# A nanobody interface on the MjaI restriction endonuclease

The starting design is a 123-residue nanobody that sits across helices and strands of its target, the MjaI restriction endonuclease. All structures and binding outcomes here are computational estimates, and none has been measured.

Target sequence: MVVNRTFDGYQSEIQTIYGQLEKILKIKIEPAPDEWDRGYNVDYFIKIKNKYIGLQIKPAGYEYITQIINEREQQKKTHKKFTLKYGGEVFYVISITEGKNKIIHNPEVIEKIKKEIEKLKKS

Starting nanobody: QLQLQESGPGLVKPSETLSLTCTVSGGSVSNIRYKWGWIRQPPGKGLEWIGHIYYYGLTSYNPSLENRVTISVDTSKNQFSLKLSSVTAADTAVYYCARSEHNRRLLESLDYRGQGTLVTVSS

Numbering is sequential along each chain and follows no antibody scheme. In the nanobody's first binding loop, CDR1, Ile32 rests against target Ile24 and Pro107, while Lys35 forms a salt bridge with target Glu98. CDR2 stretches from the target's Gln20 and Ile24 to its strand residues Glu98, Asn101 and Ile103. In CDR3, His102 meets target Ile104, His105 and Pro107, and framework Glu66 pairs with target Lys100.

Each mutant is made from, and compared with, the baseline, meaning the best design so far.

## CDR2 and the surface around target Glu98

The first substitution is Tyr54 to Lys. The tyrosine hydrogen-bonds to target Glu98 and lies against target Ile103. The change is predicted to hurt binding, and the mutant cannot be placed reliably on the target. Lysine could pair with glutamate, but charge apparently does not make up for the lost ring and hydroxyl. Tyr54 stays.

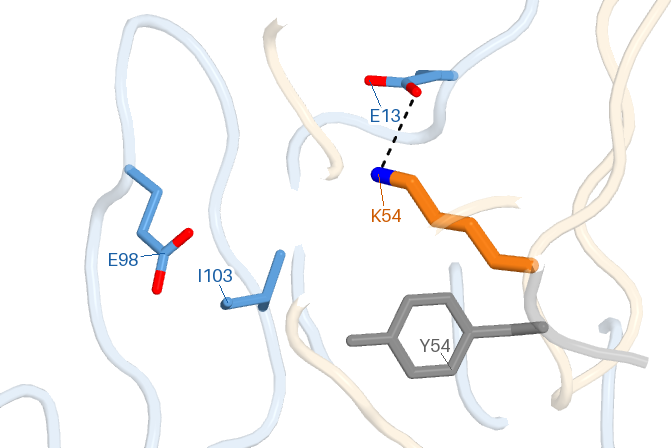
Tyr54 to Lys, with the old side chain gray, the new one orange, and target Glu13, Glu98 and Ile103 blue. In every panel, a dashed line is a polar contact in that particular model; the text follows the consensus of the predictions, so the two can differ.

Tyr54 to Phe is paired with Ser60 to Ile, where the serine only grazes target Glu98 and Asn101. In the model, this binder underperforms the baseline and is set aside. Its placement is uncertain. Removing hydroxyls near the target's carboxylate may be the cost, but the two effects cannot be separated.

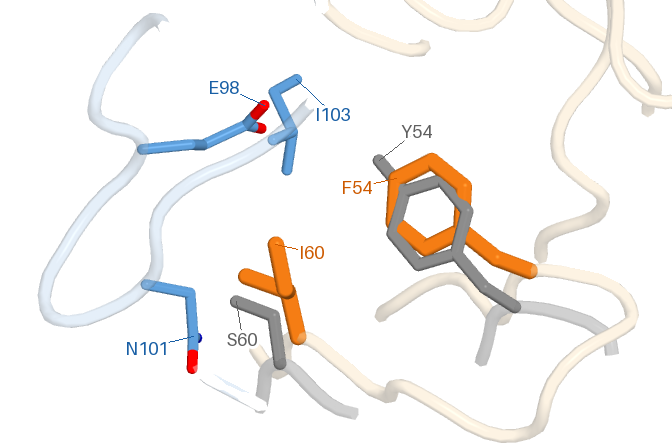
Tyr54 to Phe and Ser60 to Ile, beside target Glu98, Asn101 and Ile103.

Lys35 to Gln comes with Tyr56 to Phe. The lysine pairs with target Glu98, while the tyrosine hydrogen-bonds to target Gln20 and also touches Ile24 there. Predicted affinity stands below that of the baseline, so neither is kept. No dependable structure emerges, and the lost charge, the lost hydroxyl or both could be responsible.

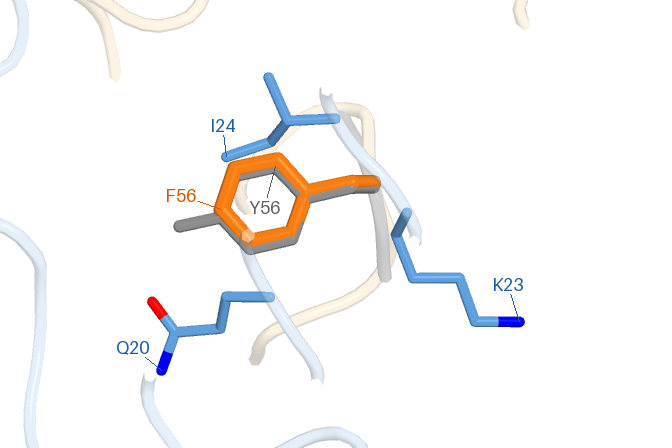
Tyr56 to Phe, overlaid on the baseline pose, with target Gln20, Lys23 and Ile24.

Leu58 to Phe enlarges a side chain that leans on target Asn101. The computed consequence is weakened binding, and leucine stays. The new contacts are unresolved, though a rigid ring may fit this space poorly.

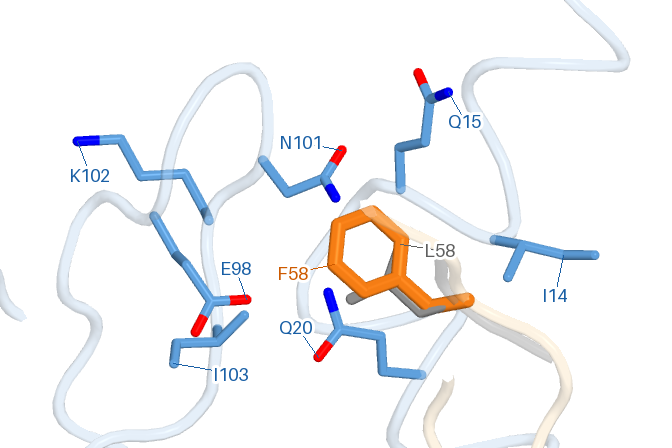
Leu58 to Phe, overlaid on the baseline pose, near target Ile14, Gln15 and Asn101.

Leu58 to Ser puts a small polar group at the same contact with target Asn101. There is reason to expect weaker binding, so the baseline holds. The model offers no trustworthy arrangement, but serine probably covers too little surface.

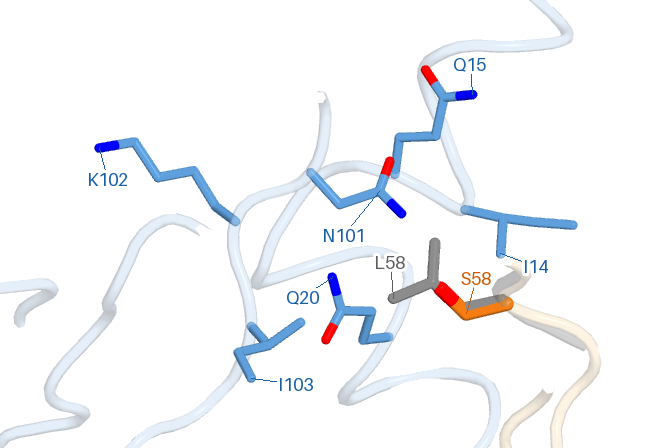
Leu58 to Ser, overlaid on the baseline pose, near target Gln15, Asn101 and Ile103.

Tyr55 to Asn replaces a ring that only brushes target Ile24. Evaluated computationally, it hurts binding and is dropped. The mutant has no clear placement, and so light an original contact does not explain the loss.

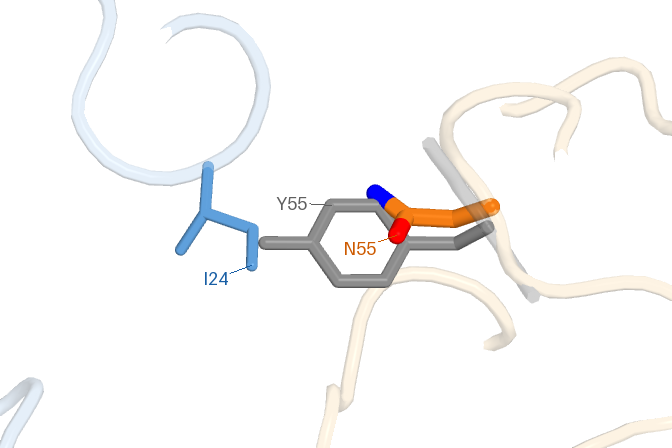
Tyr55 to Asn, overlaid on the baseline pose, beside target Ile24.

Leu58 to Val shortens the side chain touching target Asn101 while keeping it hydrophobic. This binder is predicted to underperform the baseline, and its geometry is uncertain. With phenylalanine, serine and valine all disfavored, leucine's particular length and shape seem to matter, and it remains.

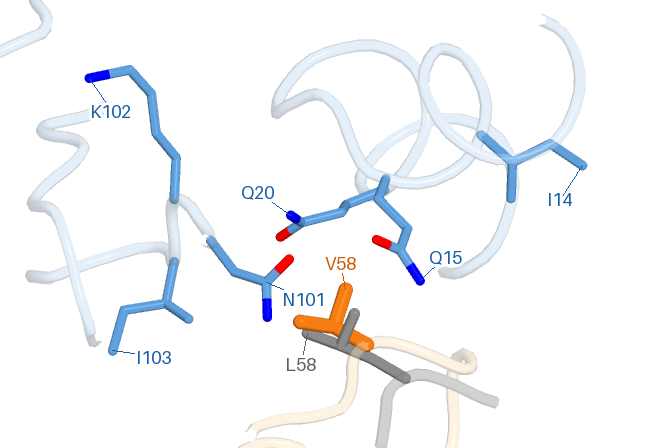
Leu58 to Val, near target Ile14, Gln15 and Asn101.

Tyr55 to Trp enlarges the ring at the glancing contact with target Ile24. Modelled affinity falls below that of the baseline, without a reliable structure. Since asparagine also scores poorly, the tyrosine may help shape the loop, and it is retained.

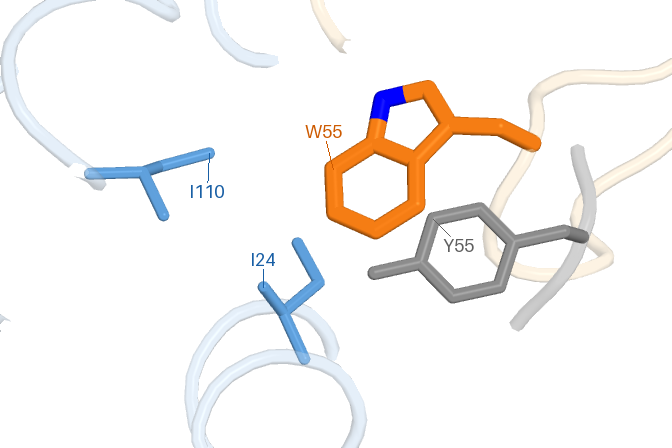
Tyr55 to Trp, with target Ile24 and Ile110.

Tyr56 to Gln exchanges the ring lying against target Gln20 and Ile24 for a flexible amide. The predicted consequence is weakened binding, and the baseline is unchanged. New contacts cannot be assigned. Glutamine can still hydrogen-bond, so the missing feature is plausibly the broad aromatic face.

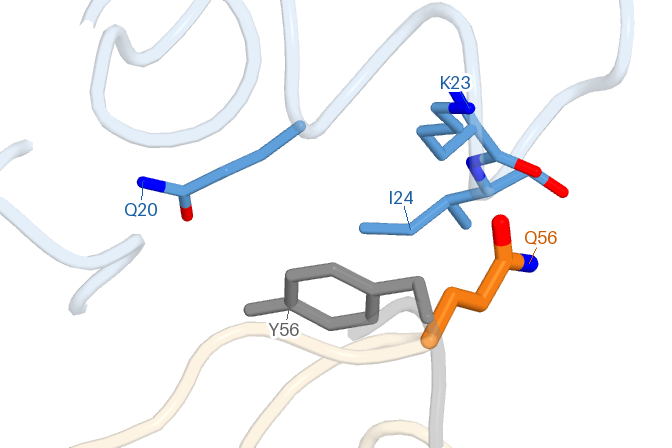
Tyr56 to Gln, overlaid on the baseline pose, with target Gln20, Lys23 and Ile24.

## From the target's strands to Pro107

Ser60 to Thr is combined with His102 to Ser. Ser60 has only marginal contact with target Glu98 and Asn101. His102 hydrogen-bonds to the backbone of target Ile104 and rests against target His105 and Pro107. There is reason to expect stronger binding, and both substitutions enter the baseline.

Thr60 now hydrogen-bonds to target Glu98 and Asn101 and fits against the glutamate, whereas Ser102 merely skims target Glu98, Ile103 and Pro107. Threonine's methyl group may hold its hydroxyl in a useful orientation, or the smaller residue at 102 may relieve crowding. Neither substitution can be credited alone.

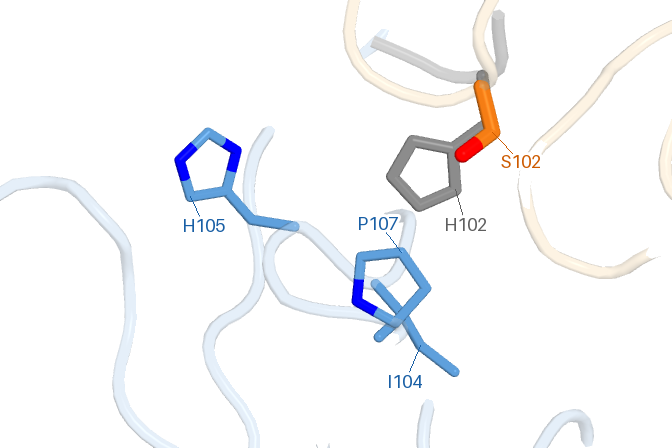
His102 to Ser, with target Ile104, His105 and Pro107.

Arg33 to Tyr alters a CDR1 residue with no consistent target contact. In the calculation it helps binding, and it is carried forward. Tyr33 lies against target Pro107 and Glu108, and neighboring binder Ile32 gains contact with target Ile110. Aromatic rings often sit well on proline, which may explain the advantage over a flexible arginine.

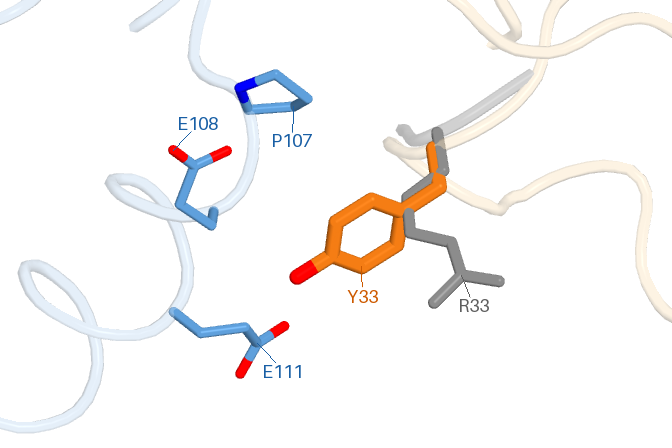
Arg33 to Tyr, with target Pro107, Glu108 and Glu111.

## The helical face and adjoining strands

His52 to Asn accompanies Tyr56 to Thr. In the current baseline, His52 touches and hydrogen-bonds to target Glu98, and Tyr56 covers target Ile14, Gln20 and Ile24. This binder is predicted to underperform the baseline by a wide margin and is discarded. It has no dependable placement. Both shorter side chains may fail to reach their partners, though their shares of the loss are unknown.

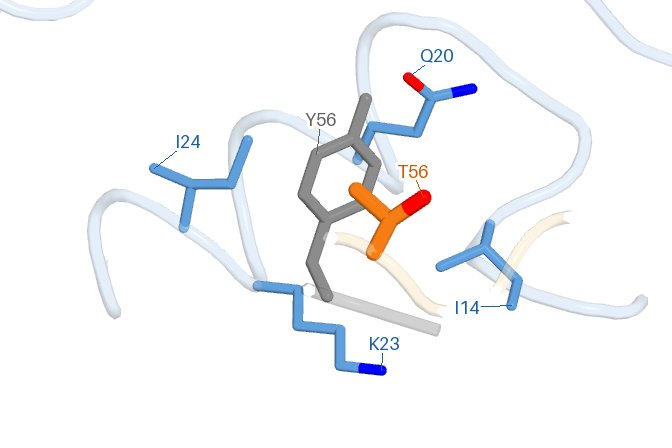
Tyr56 to Thr, with target Ile14, Gln20, Lys23 and Ile24.

Ile32 to Tyr changes the residue nestled against target Ile24, Pro107 and Ile110. Predicted affinity stands above that of the baseline, and the mutant takes its place. Tyr32 keeps the contacts with both isoleucines and, in place of the proline, touches and hydrogen-bonds to target Glu111. Binder Leu58 also gains contact with target Gln15. Tyrosine seems to suit a hydrophobic patch with a polar rim, offering its ring to one and its hydroxyl to the other.

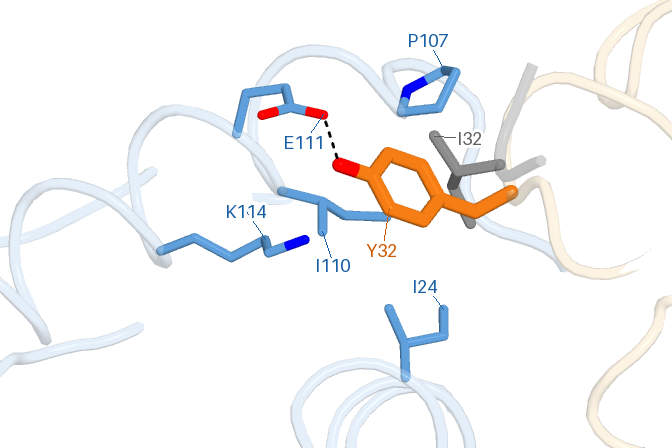
Ile32 to Tyr, with target Ile24, Pro107, Ile110 and Glu111.

Tyr56 to Asp replaces a ring that now spans target Ile14, Gln20, Lys23 and Ile24. The computed consequence is greatly weakened binding, so Tyr56 stays. No firm geometry emerges. A short, charged side chain probably cannot cover this partly hydrophobic surface, even with a target lysine nearby.

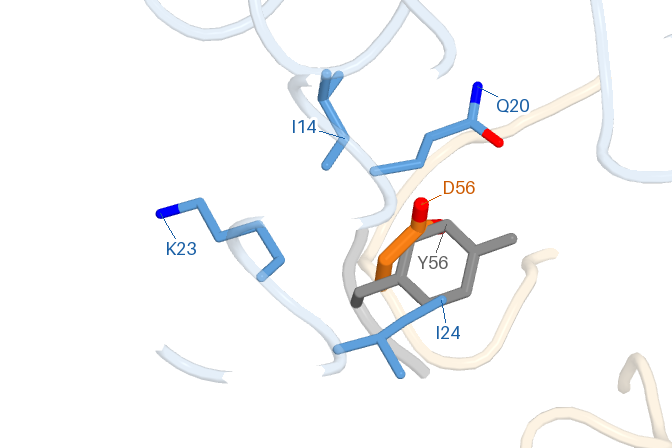
Tyr56 to Asp, overlaid on the baseline pose, with target Ile14, Gln20, Lys23 and Ile24.

Ser102 to Arg puts a long cation where serine lightly meets target Glu98, Ile103 and Pro107. Much weaker binding is expected, and serine is kept. The mutant cannot be positioned with confidence, but crowding is a reasonable inference, consistent with the earlier tolerance for removing histidine here.

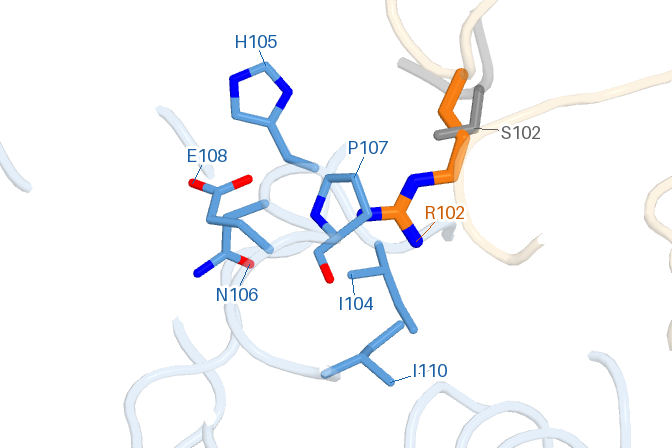
Ser102 to Arg, overlaid on the baseline pose, near target Ile104, His105 and Pro107.

Tyr32 to Ser shrinks the side chain that contacts target Ile24, Ile110 and Glu111. It is predicted to hurt binding severely and is not adopted. The complex is poorly defined. Serine retains a hydroxyl but is presumably too short to cover the isoleucines or reach the glutamate.

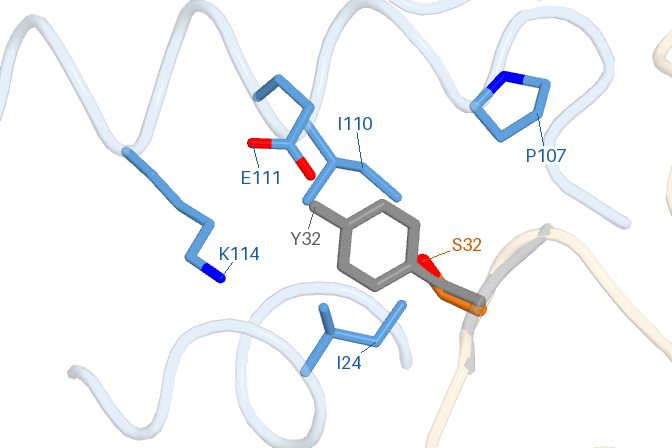
Tyr32 to Ser, overlaid on the baseline pose, with target Ile24, Ile110 and Glu111.

Tyr32 to Leu offers those same target residues a purely hydrophobic side chain. The modelled binder underperforms the baseline, though less sharply than the serine mutant, and Tyr32 remains. Leu32 still touches target Ile24 and Ile110 but misses Glu111. Binder Tyr33 also loses target Glu108, and binder Leu58 loses target Gln15. The series suggests that hydrophobic bulk does much of the work here, and that tyrosine's polar reach adds to it.

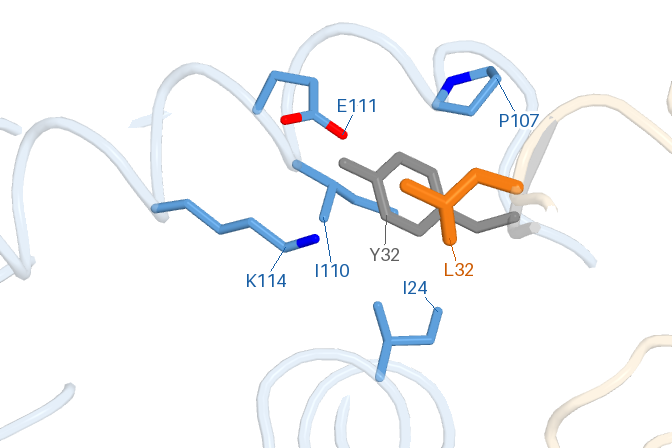
Tyr32 to Leu, with target Ile24, Ile110 and Glu111.

Thr60 to Met replaces the residue that hydrogen-bonds to target Glu98 and Asn101. Predicted affinity stands far below that of the baseline, so threonine stays. Met60 touches both residues without hydrogen-bonding to either. Target Glu98 also loses its salt bridge with binder Lys35 and its interactions with binder His52, although binder Asn103 gains contact with target Pro107. The longer, nonpolar side chain appears to disturb the polar network around the glutamate.

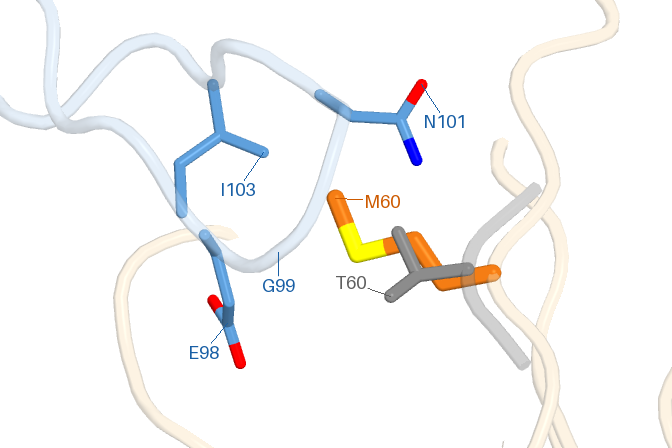
Thr60 to Met, with target Glu98, Gly99, Asn101 and Ile103.

## The whole interface

The best design overall carries Ile32 to Tyr, Arg33 to Tyr, Ser60 to Thr and His102 to Ser. It is predicted to bind far better than the starting design, with moderate confidence in the modelled interface.

Final nanobody: QLQLQESGPGLVKPSETLSLTCTVSGGSVSNYYYKWGWIRQPPGKGLEWIGHIYYYGLTTYNPSLENRVTISVDTSKNQFSLKLSSVTAADTAVYYCARSESNRRLLESLDYRGQGTLVTVSS

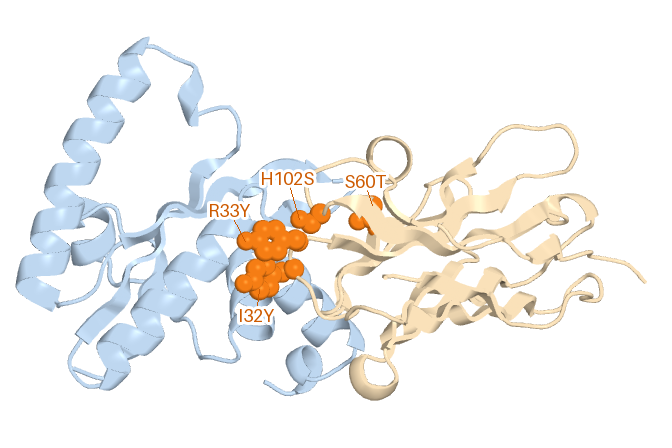
The final complex, with the target pale blue, the binder pale orange, and side chains that differ from the start as orange spheres.

On the target's strands, the predictions favor surrounding Glu98 with a positive charge and hydrogen-bonding groups, supplied by binder Lys35, His52, Tyr54 and Thr60. Nearby, binder Thr60 and the backbone of Thr59 hydrogen-bond to target Asn101. Binder Glu66 pairs with target Lys100, and binder Asn103 hydrogen-bonds to the backbone of target His105.

Against the helices, they favor tyrosines. Binder Tyr32 bridges target Ile24, Ile110 and Glu111, binder Tyr33 covers target Pro107 and Glu108, and binder Tyr56 spreads over the patch around target Gln20. Among the residues tried, leucine is preferred at binder position 58 and tyrosine at 55, and a small serine is accommodated at 102.

They disfavor small or nonaromatic replacements at binder positions 32 and 56, arginine at 102, and substitutions that disturb the polar partners of target Glu98.